The binder covers a surface of the methionine sulfoxide reductase MsrB from Photorhabdus laumondii subsp. laumondii that consists mostly of loops, with some helix and strand residues. The binder is a nanobody, and both chains are numbered sequentially, without an antibody scheme.

Target: MAKHPEVSLYKELTDIQRHVTQNAGTEPPFSGKLLHNKKSGVYHCLCCEQPLFMSGTKFDSGCGWPSFYQPATHDAVQYLDDDSHNMHRIEVRCGHCNAHLGHVFPDGPQPTGERFCINSAALSFTDENTGEKTVG

Starting nanobody: QWQLVESGGGLVQAGGSLRLSCTASGFTVGDQWDGWYRQTAGNEREWVAFIYEDGLTLYADSVKGRFTISRDNAKNTVYLQMNSLKPEDTAVYYCATVDMATGEVASWGQGTPVTVSS

Modelled complex:
Amino acid sequence: MAKHPEVSLYKELTDIQRHVTQNAGTEPPFSGKLLHNKKSGVYHCLCCEQPLFMSGTKFDSGCGWPSFYQPATHDAVQYLDDDSHNMHRIEVRCGHCNAHLGHVFPDGPQPTGERFCINSAALSFTDENTGEKTVG
Amino acid sequence: QWQLVESGGGLVQAGGSLRLSCTASGFTVGDQWDGWYRQTAGNEREWVAFIYEDGLTLYADSVKGRFTISRDNAKNTVYLQMNSLKPEDTAVYYCATVDMATGEVASWGQGTPVTVSS
Repeated sequence: MAKHPEVSLYKELTDIQRHVTQNAGTEPPFSGKLLHNKKSGVYHCLCCEQPLFMSGTKFDSGCGWPSFYQPATHDAVQYLDDDSHNMHRIEVRCGHCNAHLGHVFPDGPQPTGERFCINSAALSFTDENTGEKTVG
Repeated sequence: QWQLVESGGGLVQAGGSLRLSCTASGFTVGDQWDGWYRQTAGNEREWVAFIYEDGLTLYADSVKGRFTISRDNAKNTVYLQMNSLKPEDTAVYYCATVDMATGEVASWGQGTPVTVSS
């Protein structure tokens, strides 16, 4: 089996990016650079550049974070039980490097019924038309 | 009814300081997440500072080192201490309480204007 690439933690992570990806934190609502992004392209893991979500699955949930109804591929993400804050939620992590991304909820739209509520600070985006990259 | 009331805004010279206050009624600020946001004419509301239920604080890069968020649970009040103010800090400042179980803003204040003159 091929070994997963080692996650690189460079000193260039902002405090909010580190809080989210390394400490499993939640970014402040409406703080994310990618929240209102409507460009066509691919959302990647900030830490390892794994494709995580396609723009075509992004929708406006009104919740203050980027929302998607399915990951780019079946193995793009992994899921863990999260009982913090006296709630049961399902944490979503990058399937390649295990960085914290956010949570998934069963109140999403068709076709999946799922809402992946993902911290912008855990993502980067590549515009499919221009190749321009934006860090979340 | 849950309410947030901001105070402490006004006109200040560049390099000066202001302390904003946000007092909650109908709920306890220490049981939730709290934040400060700001908005200039023609722009989206921008996050400034945030404090989590455990006291962890985060700041937007544009204010880091100059602004400090804090909370006094006995007074049910969240503060924003703004030092070394710049004309770019001119905005209407809003406090917000965020339901930490859902991550959604539970209440916004009415806003307090801050003008920093050069």

Structures and binding changes are computed, not measured, and reflect how a prediction model judges each variant's interface. Each mutant makes one replacement in the reference, the best nanobody so far, which is initially the starting sequence.

## Mutant 1: L58N

L58 in CDR2 rests against target D15, H19 and P28. Asparagine is predicted to be tolerated, and the reference stays. N58 only grazes target I16, while binder Y52 loses target H19 and binder K64 loses its salt bridge to target D15. These contacts appear to contribute little.

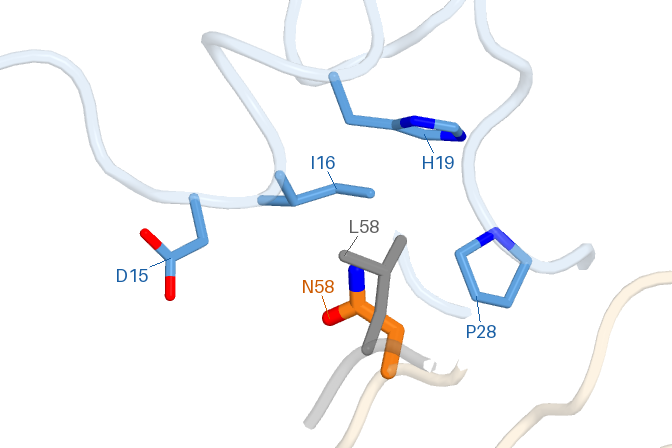
L58N near target D15, I16, H19 and P28, with the old side chain gray, the new one orange and target residues blue. Each close-up shows one of several predicted models, with close polar atoms joined by dashes; some don't hold up in repeat predictions, and the text doesn't count them.

## Mutant 2: F50S

The ring of F50 in CDR2 lies on target P28 and P29. With serine, computed binding is about the same, so F50 stays. S50 reaches only P28, and binder Y52 loses its hydrogen bond to target H19. A large ring seems dispensable here.

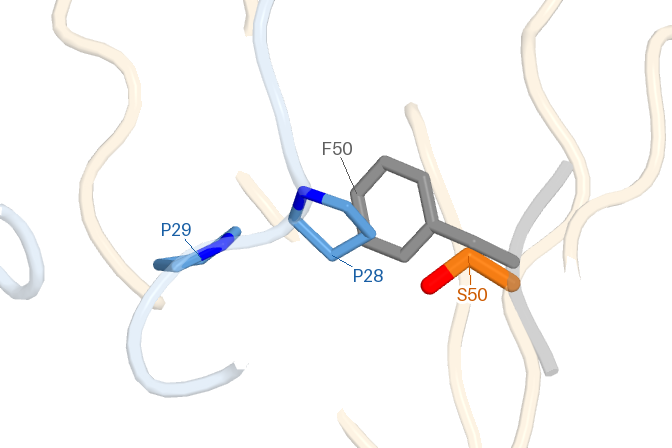
F50S beside target P28 and P29.

## Mutant 3: E53T

E53 in CDR2 just brushes target H85. Threonine leaves predicted affinity essentially unchanged and is not kept. T53 has no stable target contact, and the bonds from binder Y52 to target H19 and binder K64 to target D15 again disappear at no evident cost.

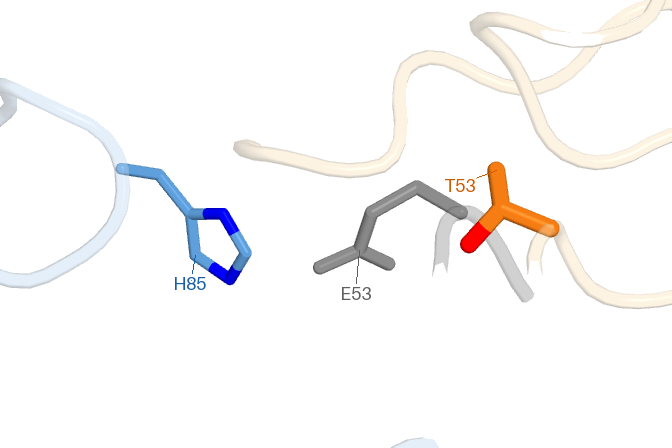
E53T with target H85.

## Mutant 4: M100Y

M100 in CDR3 leans on target H85. The tyrosine mutant is a comparable predicted binder, so the reference stands. Y100 meets the same histidine, and its aromatic ring apparently offers nothing beyond what methionine provides.

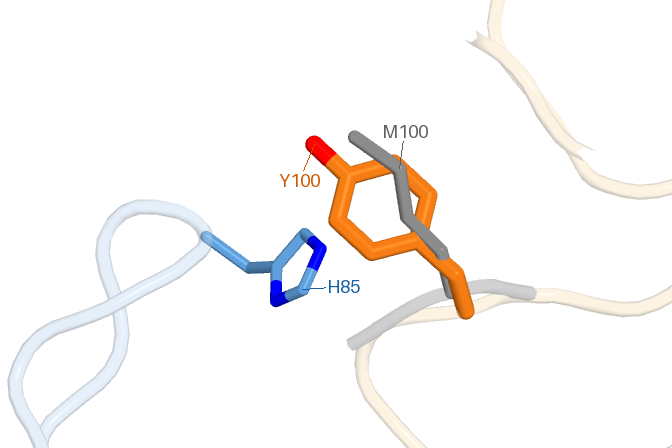
M100Y next to target H85.

## Mutant 5: L56E

L56 in CDR2 sits against target H19. The modelled interaction holds steady with glutamate, which is not carried forward. E56 hardly reaches H19, another suggestion that packing on this helical residue matters little.

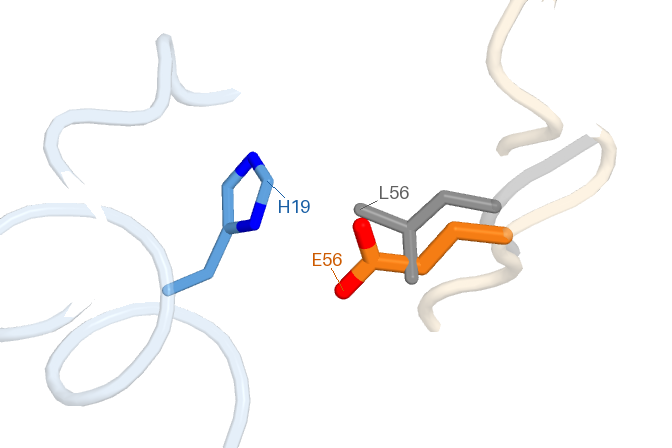
L56E alongside target H19.

## Mutant 6: V105L

Binder V105 in CDR3 contacts target F30. Leucine is expected to have little effect on affinity, and valine remains. L105 lies against target P29 instead, so one nonpolar contact may simply substitute for another.

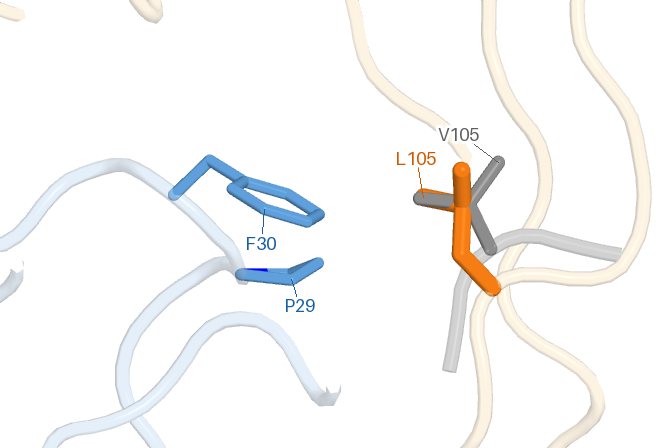
V105L with target P29 and F30.

## Mutant 7: M100I

Isoleucine replaces M100, the CDR3 residue resting on target H85. Computed binding goes up, and this mutant becomes the reference. I100 touches the same histidine, so the contacts do not explain the gain. Branching close to the backbone, which methionine and tyrosine both lack, may steady the loop.

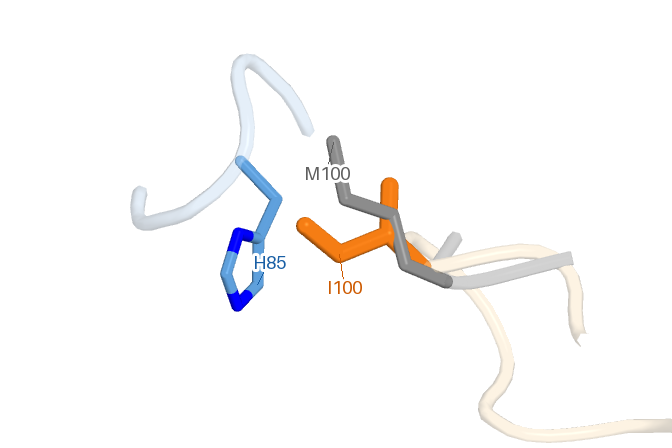
M100I beside target H85.

## Mutant 8: Y52F

Y52 in CDR2 lies against target H19 and hydrogen-bonds to it and to the backbone of target T26. Phenylalanine is expected to reduce affinity, so tyrosine stays. F52 still touches H19 but lacks the hydroxyl for either bond, while binder E44 gains a hydrogen bond to target H36. Since earlier mutants shed the H19 bond harmlessly, losing the T26 bond is the likelier cause.

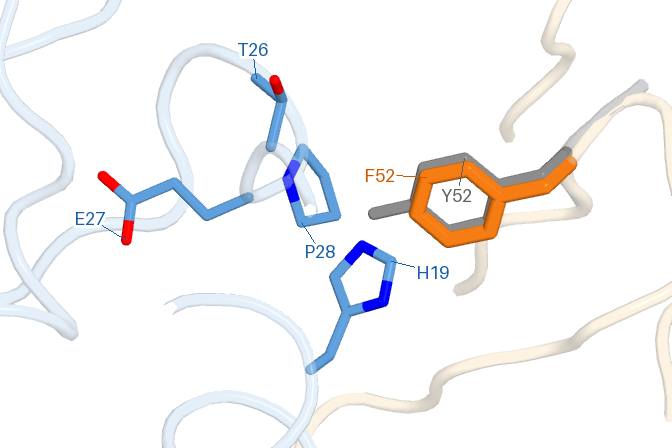
Y52F among target H19, T26, E27 and P28.

## Mutant 9: E104R

E104 in CDR3 lies against target C63 and W65. Reversing its charge with arginine is predicted to be advantageous, and R104 joins I100 in the reference. R104 forms a salt bridge with target D107 and a hydrogen bond to the backbone of target S61, which probably outweigh the like charge it meets in lying against target R115. Elsewhere, binder Y37, Y52 and E53 settle onto target P29, T26 and H85, respectively, while binder L56 leaves target H19.

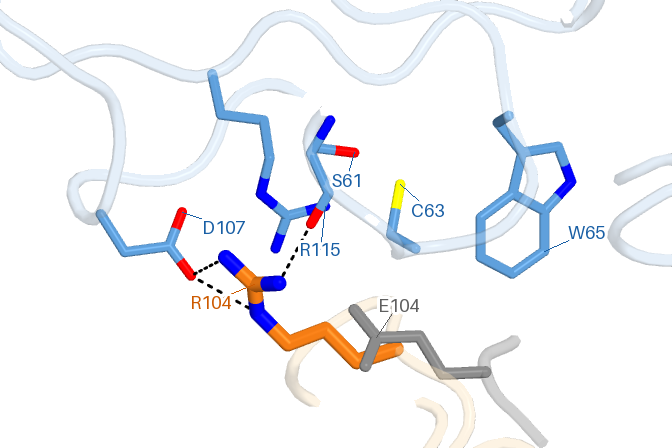
E104R with target S61, C63, W65, D107 and R115.

## Mutant 10: Y52F

In the M100I+E104R reference, Y52 makes both of its hydrogen bonds and rests on target T26 as well as H19. Phenylalanine is now predicted to be tolerated, though it is not adopted. F52 loses the bonds but stays against both residues. The added T26 packing or a better anchored CDR3 may compensate, so the value of the hydroxyl seems to depend on its background.

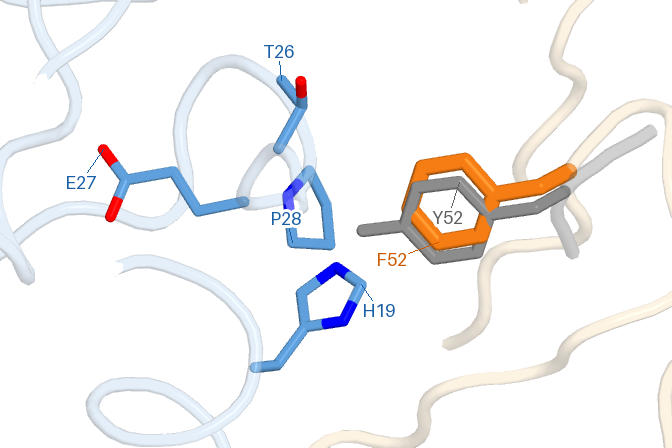
Y52F shown with target H19, T26, E27 and P28.

## Mutant 11: A101R

The small A101 in CDR3 touches target M87. Arginine gives a poorer predicted binder and is dropped. R101 still meets M87, but target R115 loses its hydrogen bond to the binder's G103 backbone and its packing with binder R104. Binder Y52 also stops resting on target T26. The long, charged side chain may displace the adjoining stretch of CDR3.

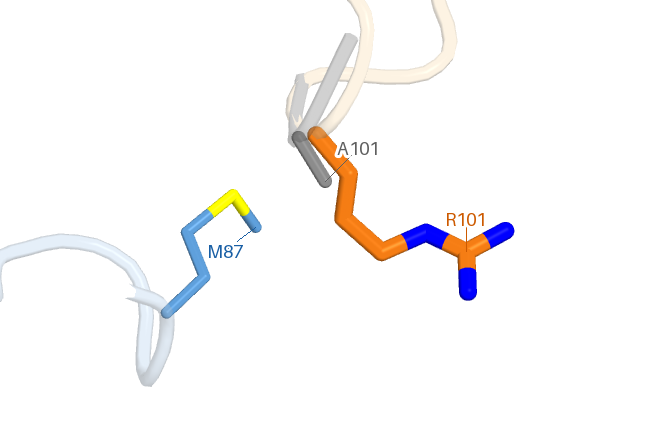
A101R next to target M87.

## Mutant 12: I100R

In the current reference, I100 sits against target M87. The modelled interaction gets weaker with arginine, so isoleucine remains. R100 contacts both target H85 and M87, but binder E53 loses its hydrogen bond and packing with H85. Arginine may disturb that pairing, and its charge may be ill suited to the vicinity of target R89.

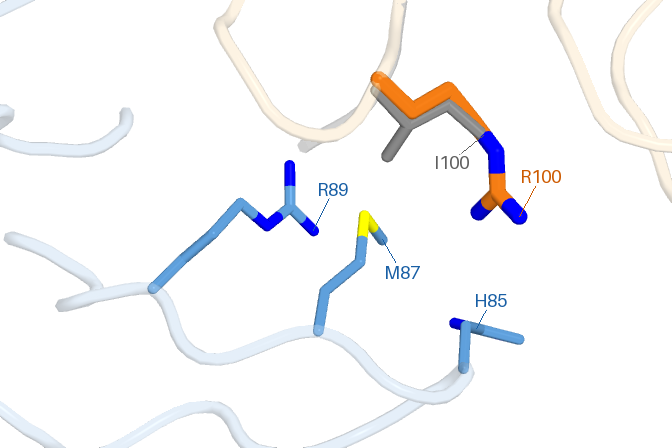
I100R near target H85, M87 and R89.

## Mutant 13: F50R

Arginine replaces F50, the CDR2 ring covering target P28 and P29. Computed binding goes down sharply, and the reference is unchanged. R50 keeps P28 and hydrogen-bonds to the backbone of target T26, but binder Y52, E53 and L58 lose their packing on target T26, H85 and P28, respectively. Because serine is tolerated here in the starting design, the likely problem is a bulky charge within the interface more than the missing ring.

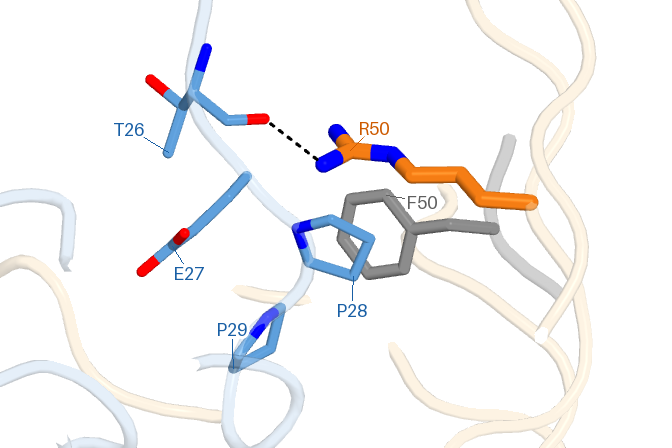
F50R with target T26, E27, P28 and P29.

## Mutant 14: G103L

Binder G103 in CDR3 has no side chain and only hydrogen-bonds to target R115 through its backbone. Leucine is expected to enhance affinity and enters the reference. L103 preserves that bond and nestles against target W65, H103, F105 and C117. The backbone of binder I100 gains a hydrogen bond to target R89, although binder Y52 loses its packing on target T26. Filling a largely aromatic pocket that glycine leaves empty probably accounts for the gain.

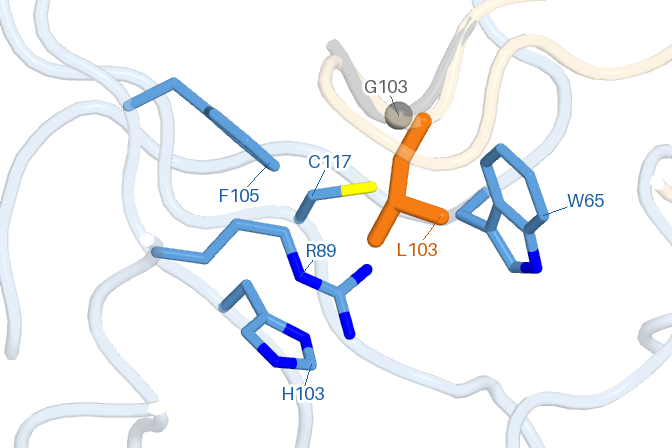
G103L among target W65, R89, H103, F105 and C117.

## Mutant 15: T102V

T102 in CDR3 also bonds to target R115 through its backbone. Valine, similar in shape but without the hydroxyl, leaves computed binding level and is not kept. V102 makes the same backbone bond, which suggests that the hydroxyl is unimportant.

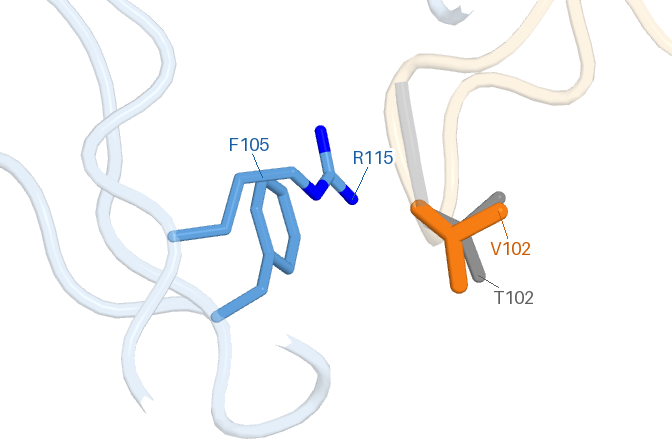
T102V near target F105 and R115.

## Mutant 16: D34N

D34 in CDR1 has no lasting contact with the target. Asparagine is predicted to be neutral for binding, so aspartate stays. N34 is equally uninvolved, which is presumably why removing the charge makes little difference.

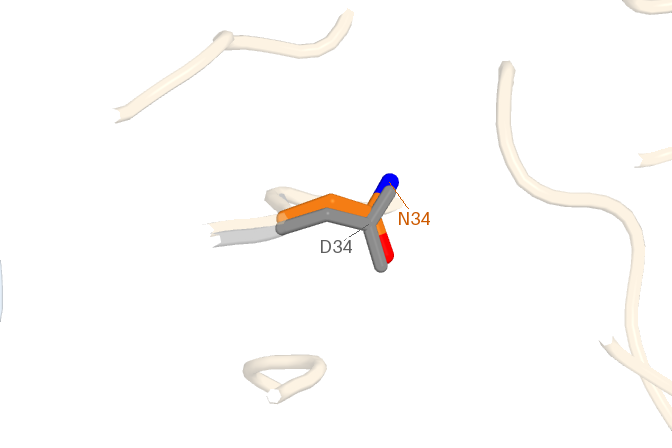
D34N, with no target residue close enough to be drawn.

## Mutant 17: W33M

W33 in CDR1 presses against target T26. Methionine is predicted to be severely damaging, and tryptophan is retained. M33 only skims T26, and although binder Y52 now rests on that residue, binder L103 loses its backbone bond to target R115. The broad, rigid indole may both cover T26 and help hold CDR3 in position.

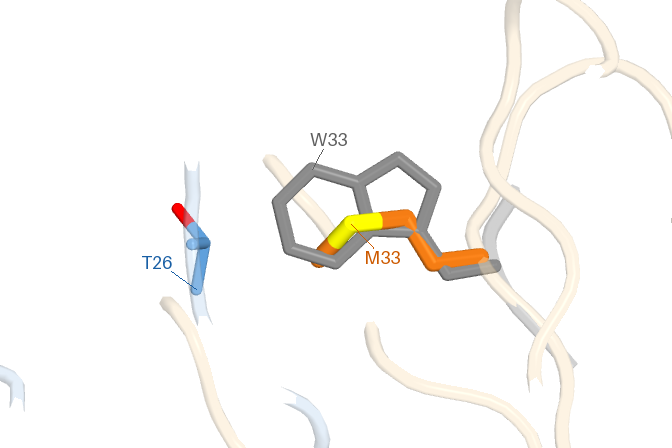
W33M beside target T26.

## The resulting design

The best design overall is mutant 14, carrying M100I+G103L+E104R. It is a far better predicted binder than the start, and its interface is modelled with confidence.

Final nanobody: QWQLVESGGGLVQAGGSLRLSCTASGFTVGDQWDGWYRQTAGNEREWVAFIYEDGLTLYADSVKGRFTISRDNAKNTVYLQMNSLKPEDTAVYYCATVDIATLRVASWGQGTPVTVSS

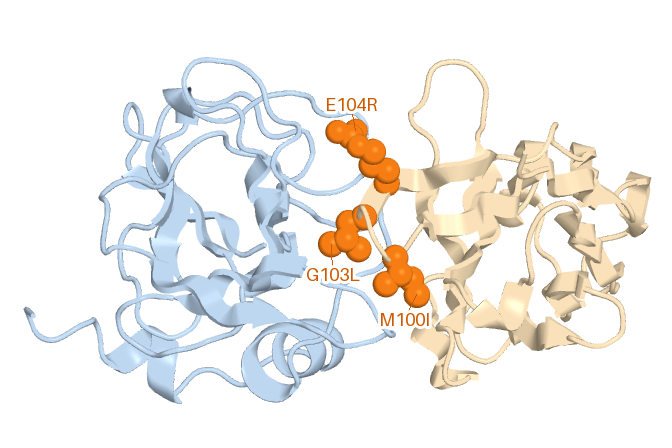
The whole final complex, with the target pale blue, the binder pale orange and side chains that differ from the start as orange spheres.

## What this target wants

The predictions favor a CDR3 that combines nonpolar packing with a well placed charge. That means isoleucine at 100 against target H85 and M87, leucine at 103 in the pocket of target W65, H103, F105 and C117, and arginine at 104 within reach of target D107. The loop's backbone should remain able to bond to target R89 and R115.

Along the target loop from T26 to S31, the favored design presents aromatic residues. Binder W33 appears especially important, and tyrosine is the safer choice at 52, where its hydroxyl matters in one of two backgrounds. Position 50 accepts phenylalanine or serine. Framework Y37, W47 and W108 also cover this loop, though no mutant tests them.

Binder positions 34, 53, 56, 58, 102 and 105 each tolerate the one replacement tried. The predictions argue against methionine at 33 and against arginine at 50, 100 or 101, where it still touches the target but neighboring contacts are lost. Among the positions tried, arginine is favored only where it finds an acidic partner on the target.